The starting design is a nanobody, numbered sequentially along its chain: QVQLQESGGGLVQAGGSLRLSCAASAAVSSFFAVGWYRQAPGKERAAAAAALVGGGTYAADSVKGRFTISRDNAKNTVYLQMNSLKPEDTAVYYCAAVRLGSRPTIYWGQGTQVTVSS

Its target is a DUF4265 domain-containing protein from Dyadobacter psychrotolerans: MNMKDYNVKILFQFHSDIFDEEMVETLWATIVDKSKGLYKLDNIPFYAPLVASDDVVFAEFDQQQQMLTYRKTVEFSGNSTIQVVLMDKSTDINSIRNKFEDLGCVSEKVNDGYFSMEIPALIDYKLIKQNLDELEQNEIIGYAEPCLADQHRTI

Computed backbone of the complex, before any changes:
């Protein structure tokens, strides 16, 4: 049974260090406890930093934004978020996504040049990072780590 | 090395329009973001508008509704359409591009002067 009534959009307002300006992104979430304002993120962020899929967040309606708005992360899922830009346009972006899916990751494609990727908590990031670094060294991709879980920061 | 070359600046009367161009020596689609900063006399450089790799755009509150950013990936060029110009829009406008990587890099153009007279 489809439970779409439990899916909400949450506005994330965040500071972009690149532009030194406030930016926004909306993410889908499922309701964990509406009376306590708790929601579980249900997609991979494309831009918002320091949050990952399956995090439980506190959000409340913001009168200025007129939307349910992120306030803080209450429980970290242990997942990490990676941003990937395709540099070599002769490469099929889906072949890159499939490589990491075979290694246990999940991704959401924005277009034929950009995707965000979830590194699940139980996946060894060392192997993932080695593959990312190889692709970057060969100028196939550029990537960033806007959210690394603590267990993914180990050497 | 990425080079960015701005053009289209100049003198315009208040209420007028200008279109700035930024030609990049690398594919615009390979940048995480490409956009425009401006530096007014006596002020710090601040972001005006940007195009994100995912297709979204950003504009500062002071220019929202008046400035529109667009890009032509085939020409590796980013445009800033500036309408309803005001004297406070007078500034040097800089193209900037952000490349993701293990060491993120911001490339800057040399700037083009926009002067809005009353």
């Amino acid at each position: 049974m489809n439970m779409k009534d439990y899916n909400v959009k949450i506005l994330f307002q965040f500071h972009s260090d690149i532009f030194d300006e406030e930016m926004v992104e909306t993410l889908w979430a499922t309701i964990v406890d509406k009376s306590k304002g708790l929601y579980k993120l249900d997609n991979i962020p494309f831009y918002a930093p320091l949050v990952a899929s399956d995090d439980v967040v506190f959000a409340e309606f913001d009168q200025q934004q007129q939307m349910l708005t992120y306030r803080k992360t209450v429980e970290f899922s242990g997942n990490s978020t990676i941003q990937v830009v395709l540099m070599d346009k002769s490469t099929d972006i889906n072949s890159i996504r499939n490589k990491f899916e075979d290694l246990g990751c999940v991704s959401e494609k924005v277009n034929d040049g950009y995707f965000s990727m979830e590194i699940p908590a139980l996946i060894d990031y060392k192997l993932i990072k080695q593959n990312l670094d190889e692709l970057e060294q060969n100028e196939i991709i550029g990537y960033a780590e806007p959210c690394l879980a603590d267990q993914h920061r180990t050497i | 090395q990425v080079q960015l070359q701005e053009s289209g600046g100049g003198l315009v009367q208040a209420g007028g329009s200008l279109r700035l161009s930024c030609a990049a020596s690398a594919a615009v689609s390979s940048f995480f973001a490409v956009g425009w900063y401006r530096q007014a006399p006596g002020k710090e450089r601040a972001a005006a508008a940007a195009a994100l790799v995912g297709g979204g755009t950003y504009a500062a509150d002071s220019v929202k509704g008046r400035f529109t950013i667009s890009r032509d990936n085939a020409k590796n060029t980013v445009y800033l359409q500036m309408n309803s110009l005001k004297p406070e829009d007078t500034a040097v406008y800089y193209c900037a591009a952000v490349r993701l990587g293990s060491r993120p890099t911001i490339y800057w153009g040399q700037g083009t002067q926009v002067t809005v007279s009353s």

The binder's CDR2 and nearby framework surround the target's F19, with CDR2 also reaching target Y47, E21 and M23. CDR1 meets target I18, Y114, M87 and K89, while CDR3 lays L100 across target strand residues Q83, V85, Y143 and A144. All structures and binding effects here come from prediction, not laboratory testing. Each round changes the baseline, the best binder so far.

Problem: How does F32M compare with the baseline in affinity?

Solution: It is predicted to fall short and is dropped. The binder's F32 touches target I18, Y47 and Y114; methionine keeps both tyrosines but loses I18, and binder L100 loses target A144. A broad ring probably fills this site better than a flexible chain.

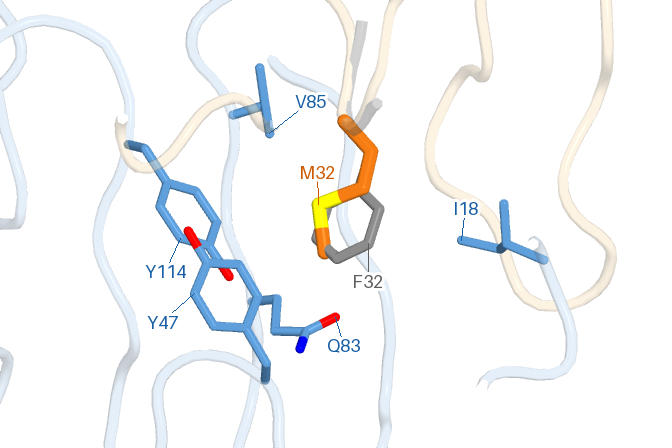
F32M near target I18, Y47 and Y114, with the old side chain gray, the new one orange and target residues blue. The close-ups each come from a single predicted structure, whose polar contacts are dashed; the description keeps to bonds found in a majority of the models.

Problem: What happens to affinity when Y58D and L100V are introduced?

Solution: Predicted affinity falls sharply, so neither stays. In CDR2, aspartate gives up tyrosine's hydrogen bond to target E21 and only grazes E22 and M23, perhaps repelled by the glutamates. The shorter valine gains target G142 but loses Q83 and V85. Either could be responsible.

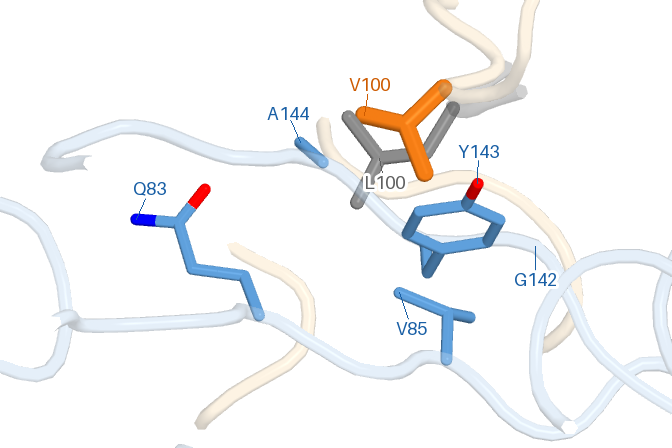
L100V beside target Q83, V85, G142, Y143 and A144.

Problem: Does G54A damage binding?

Solution: It doesn't; predicted binding is about level, and the baseline stands. Alanine keeps this CDR2 position's backbone hydrogen bond to target Y47 and adds contact with F46, Y47 and Y114. Losses between binder V53 and target V85, and binder Y58 and target E21, may offset that gain.

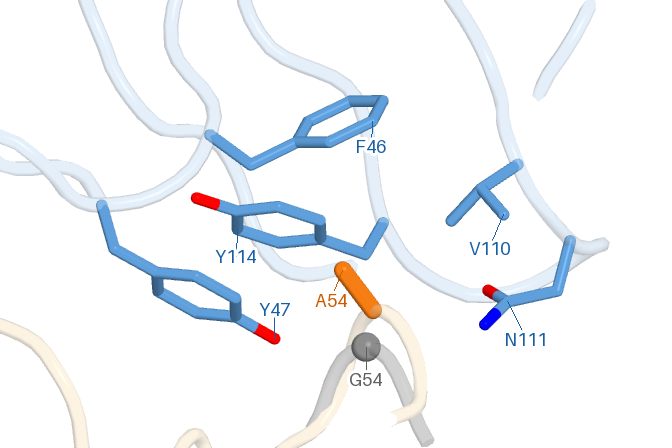
G54A near target F46, Y47 and Y114.

Problem: How does the variant with L52K and R99N compare?

Solution: It is predicted to fall far short and is discarded. Binder L52 lies against target F19 and Y47, and R99 against target M87. The variant cannot be placed reliably, though burying lysine's charge among aromatic rings is a plausible cost.

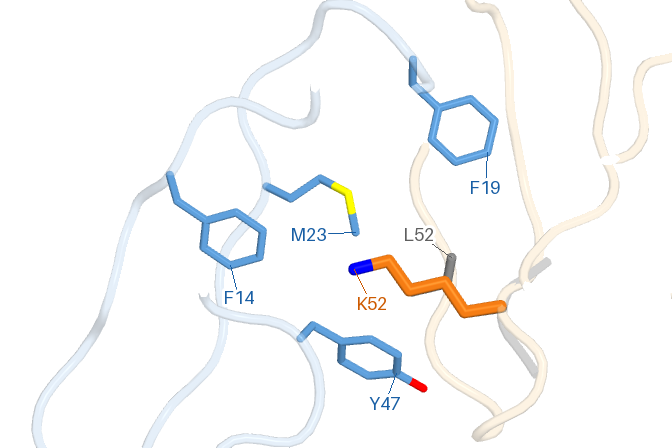
L52K, laid onto the earlier design's pose, near target F19 and Y47.

Problem: What do F32L, V98S, R99G and L100P do to affinity?

Solution: Predicted affinity drops steeply, and all are rejected. The original residues cover target I18, Y47, M87 and the strands around V85. Smaller side chains offer less greasy surface, and glycine and proline may reshape CDR3, but no dependable pose emerges to confirm this.

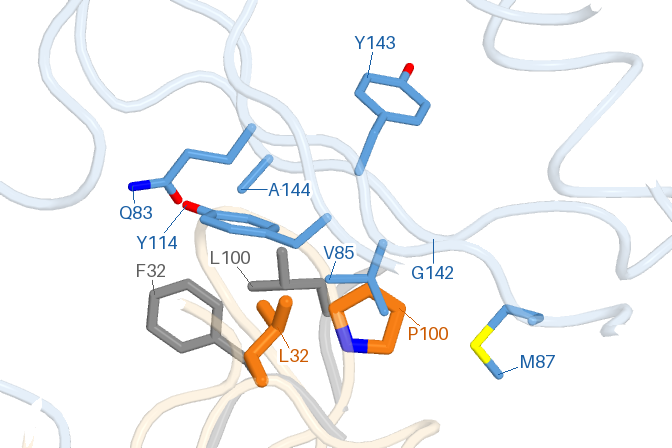
L100P and F32L, laid onto the earlier design's pose, near target V85, Y114 and Y143.

Problem: Does Y58F harm binding?

Solution: It doesn't; predicted binding improves, making this the baseline. Removing the hydroxyl ends the hydrogen bond to target E21, but the ring still touches E21 and now meets F19 in place of M23. Binder P104 also gains target I18. Nonpolar contact seems worth more here than that bond.

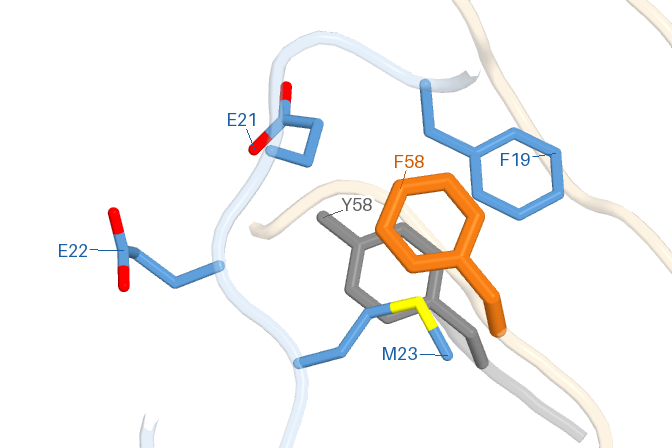
Y58F beside target F19, E21 and M23.

Problem: Where does the V53D and L100V variant stand against the baseline?

Solution: It is predicted to be far weaker and is set aside, with its pose uncertain. Aspartate brings charge where binder V53 touches target V85 and Y114, and valine again shortens the side chain spanning the target's strands. Both could hurt.

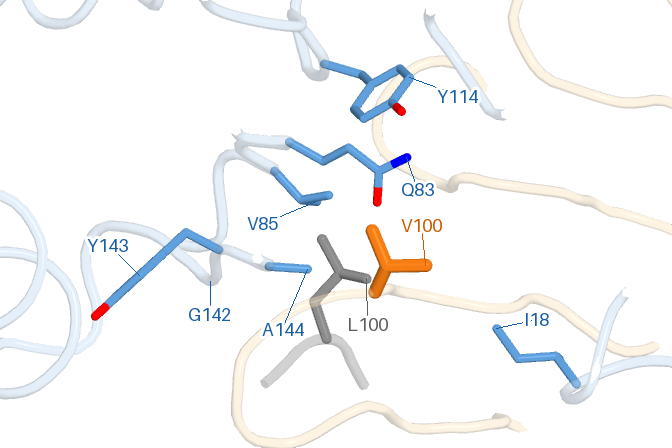
L100V near target Q83, V85, Y143 and A144.

Problem: What happens to affinity with S30Y and G56L?

Solution: Predicted affinity rises, and both are carried forward. In CDR1, serine touches only target M87; tyrosine extends to D88 and K89 and hydrogen-bonds to K89's backbone. In CDR2, leucine reaches target M23 and Y47, where glycine has no steady partner. Both enlarge the interface, so the credit cannot be divided.

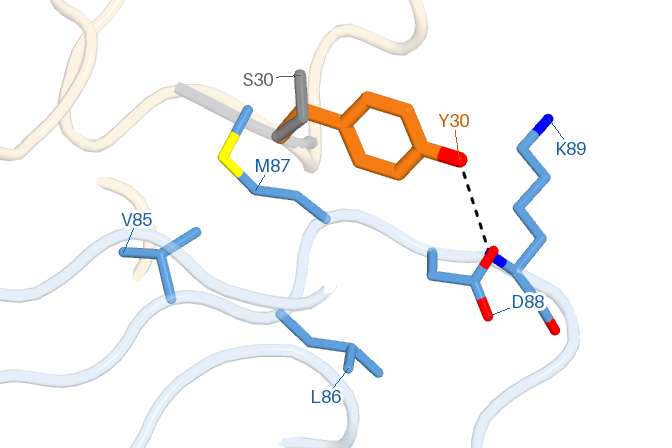
S30Y beside target M87, D88 and K89.

Problem: Do A33I, F58M, R99F and P104L damage binding?

Solution: They do; predicted binding suffers badly, and none is kept. Binder A33 and F58 both touch target F19, while R99 meets target M87 and P104 target I18. Isoleucine might crowd F19, but without a trustworthy pose the cause remains open.

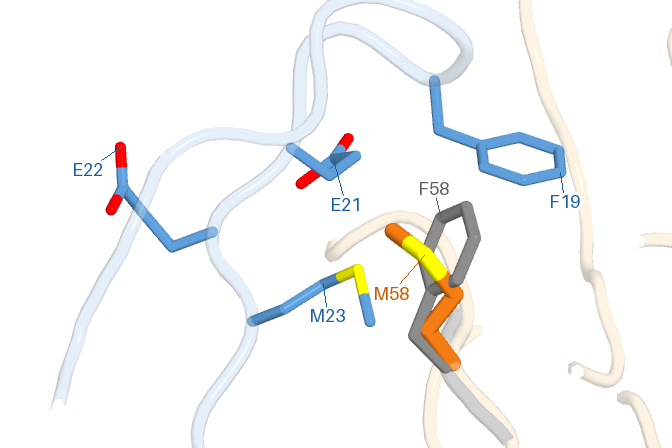
F58M near target F19, E21 and M23.

Problem: How does a variant with Y30S, F32L, F58Y and L100P compare?

Solution: It is predicted to trail far behind and is dropped, with no reliable placement. It reverses two adopted changes, removes the ring beside target Y47 and Y114, and puts proline where leucine spans the target's strands. Several losses probably add up.

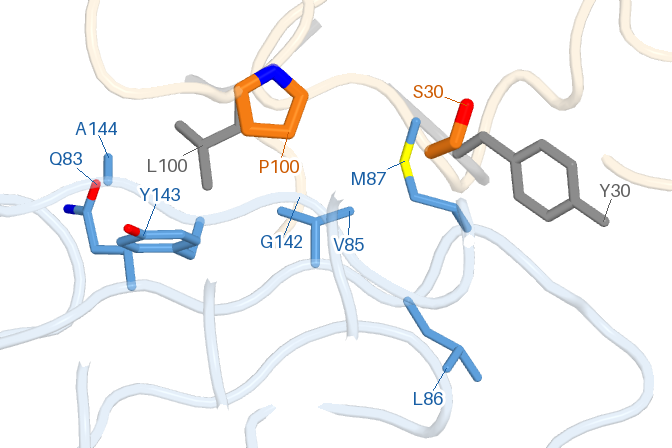
L100P and Y30S near target V85, M87 and Y143.

Problem: How does affinity respond to A27I, G55W, F58Y and V98I?

Solution: Predicted affinity falls heavily, so the baseline stays. Binder A27 and G55 merely brush target K89 and Y47, and V98 rests on target I18. Added bulk may not fit, and position 58 regains its less favored hydroxyl, but the pose is too uncertain to explain the drop.

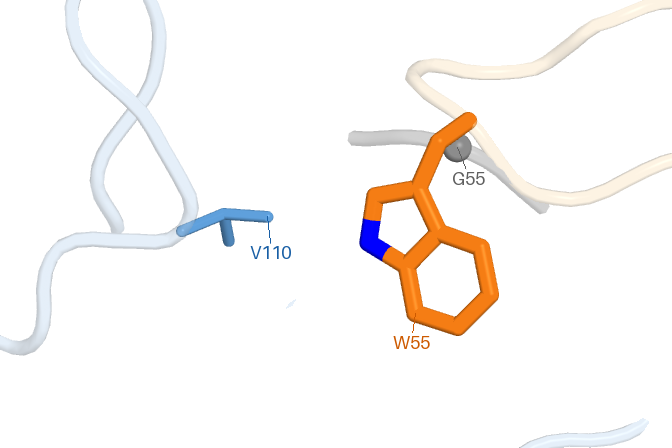
G55W, laid onto the earlier design's pose, near target V110.

Problem: Do Y30N, A50K, V53I and F58R weaken binding?

Solution: They do; predicted binding worsens greatly, and all are discarded. Asparagine, lysine and arginine hydrogen-bond to the target backbone at M87, F19 and E22 respectively, and isoleucine reaches target V85. However, position 30 loses target D88 and K89, position 58 loses target F19, and the framework loses its hold on target I18 and F19. The new bonds apparently cannot compensate.

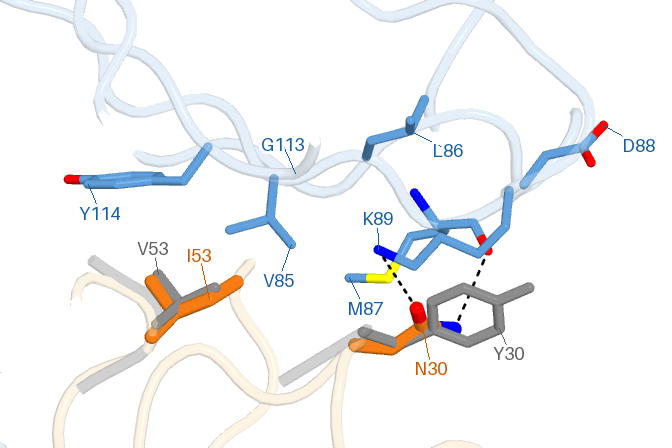
Y30N and V53I near target V85, M87, K89 and Y114.

Problem: How does the variant with F32Y, V53A, L100M and P104W compare?

Solution: It is predicted to outperform the baseline and replaces it. Tyrosine keeps a ring against target Y47 and Y114 and regains I18. Alanine still touches target Y114, its backbone hydrogen bond moving from N111 to Y47. Methionine preserves leucine's strand contacts, and tryptophan adds target A144 to I18. Fuller coverage around I18 may help, though no change is isolated.

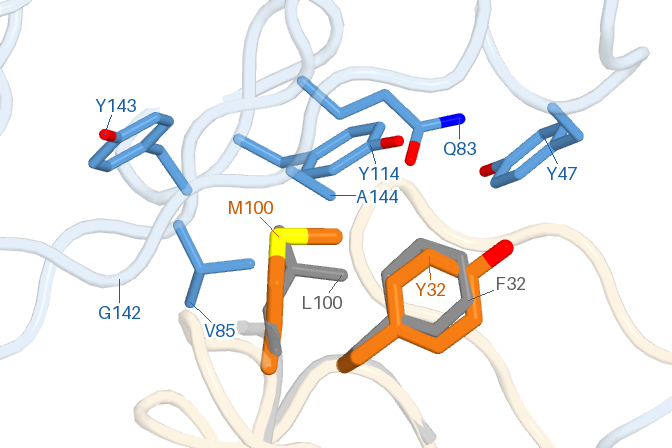
L100M and F32Y near target Y47, V85, Y114 and Y143.

Problem: What happens to affinity when G54R and F58I are introduced?

Solution: Predicted affinity plunges, and neither stays. Binder G54 skims target Y47, V110, N111 and Y114, where arginine may be too large. Isoleucine removes the ring facing target F19. With no credible pose, both explanations are tentative.

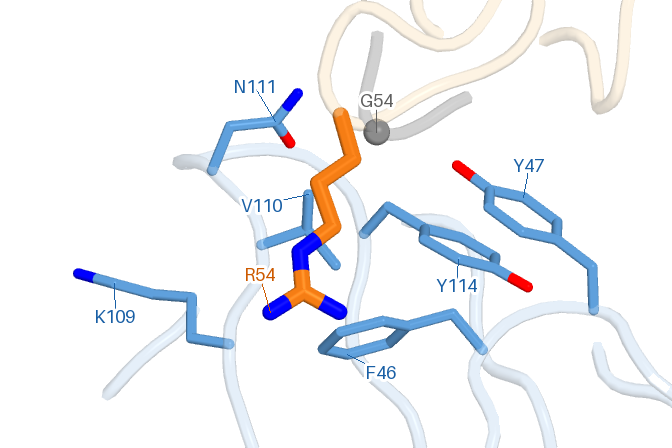
G54R, laid onto the earlier design's pose, near target Y47, V110 and Y114.

Problem: Does Y30W damage binding?

Solution: It does; predicted binding suffers, so tyrosine remains. Tryptophan touches target M87 and hydrogen-bonds to its backbone, but loses D88, K89 and the bond to K89's backbone. Tyrosine's shape and hydroxyl seem to matter more than sheer size.

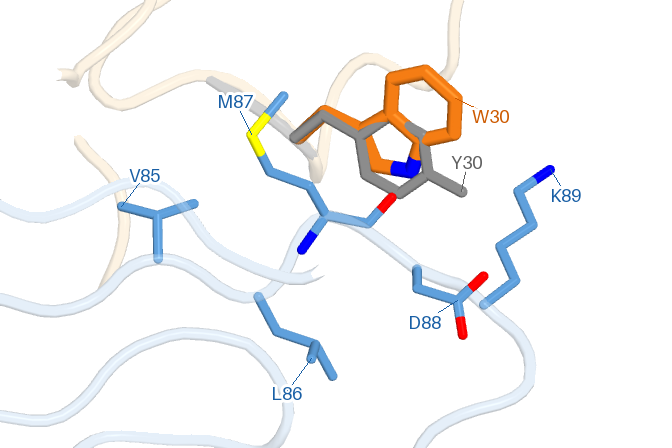
Y30W beside target M87, D88 and K89.

Problem: How does the G54A and F58L variant compare?

Solution: It is predicted to fall far short and is rejected. Alanine gains a backbone hydrogen bond to target Y47 and closer contact with V110 and Y114. Leucine keeps target F19 and M23 but loses E21, while binder Y30 loses target D88. Since G54A alone is roughly neutral in the starting design, the missing ring is the likelier cause.

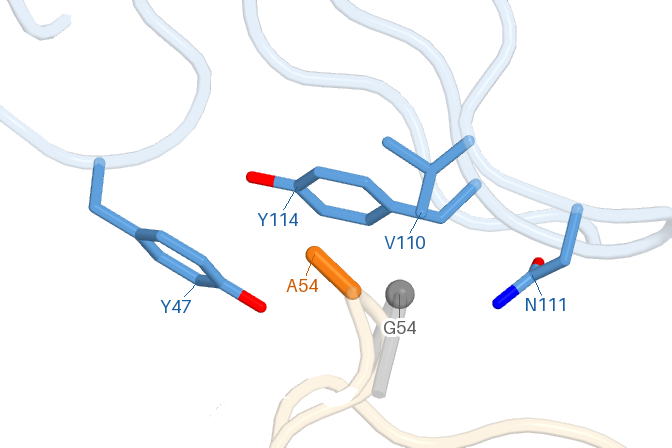
G54A near target Y47, V110 and Y114.

The best design overall carries S30Y, F32Y, V53A, G56L, Y58F, L100M and P104W. It is predicted to bind far better than the start, through a confidently modelled interface that includes a hydrogen bond from binder S102 to target E136.

Its sequence is: QVQLQESGGGLVQAGGSLRLSCAASAAVSYFYAVGWYRQAPGKERAAAAAALAGGLTFAADSVKGRFTISRDNAKNTVYLQMNSLKPEDTAVYYCAAVRMGSRWTIYWGQGTQVTVSS

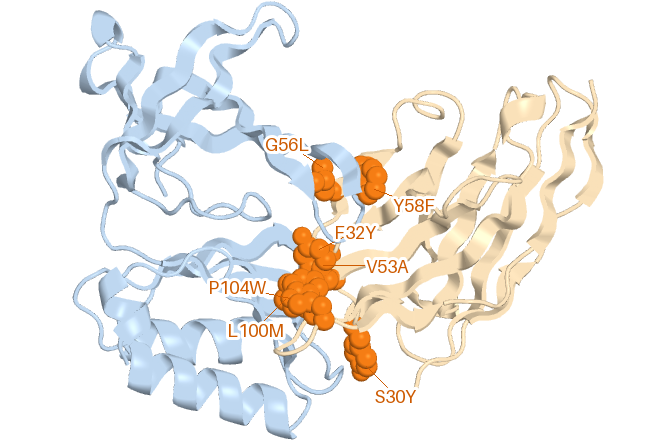
The whole final complex, with the target pale blue, the binder pale orange and side chains that differ from the start as orange spheres.

The predictions favor a largely nonpolar face with well-placed rings. The clearest preferences are binder F58 against target F19, E21 and M23, an aromatic at binder 32 against target I18, Y47 and Y114, and binder Y30 along target M87 to K89. They also favor, on evidence from combined changes, leucine or methionine at binder 100 across the target's strands, leucines at binder 52 and 56 near target Y47, a small nonpolar residue at binder 53, and tryptophan at binder 104 by target I18 and A144. Binder alanines 33, 47 and 50 surround target F19 in every baseline.

The predictions suggest avoiding charge in CDR2, bulk at binder 54 and 55, valine or proline at 100, and loss of the ring at 32 or 58, though most of these warnings also rest on changes made together.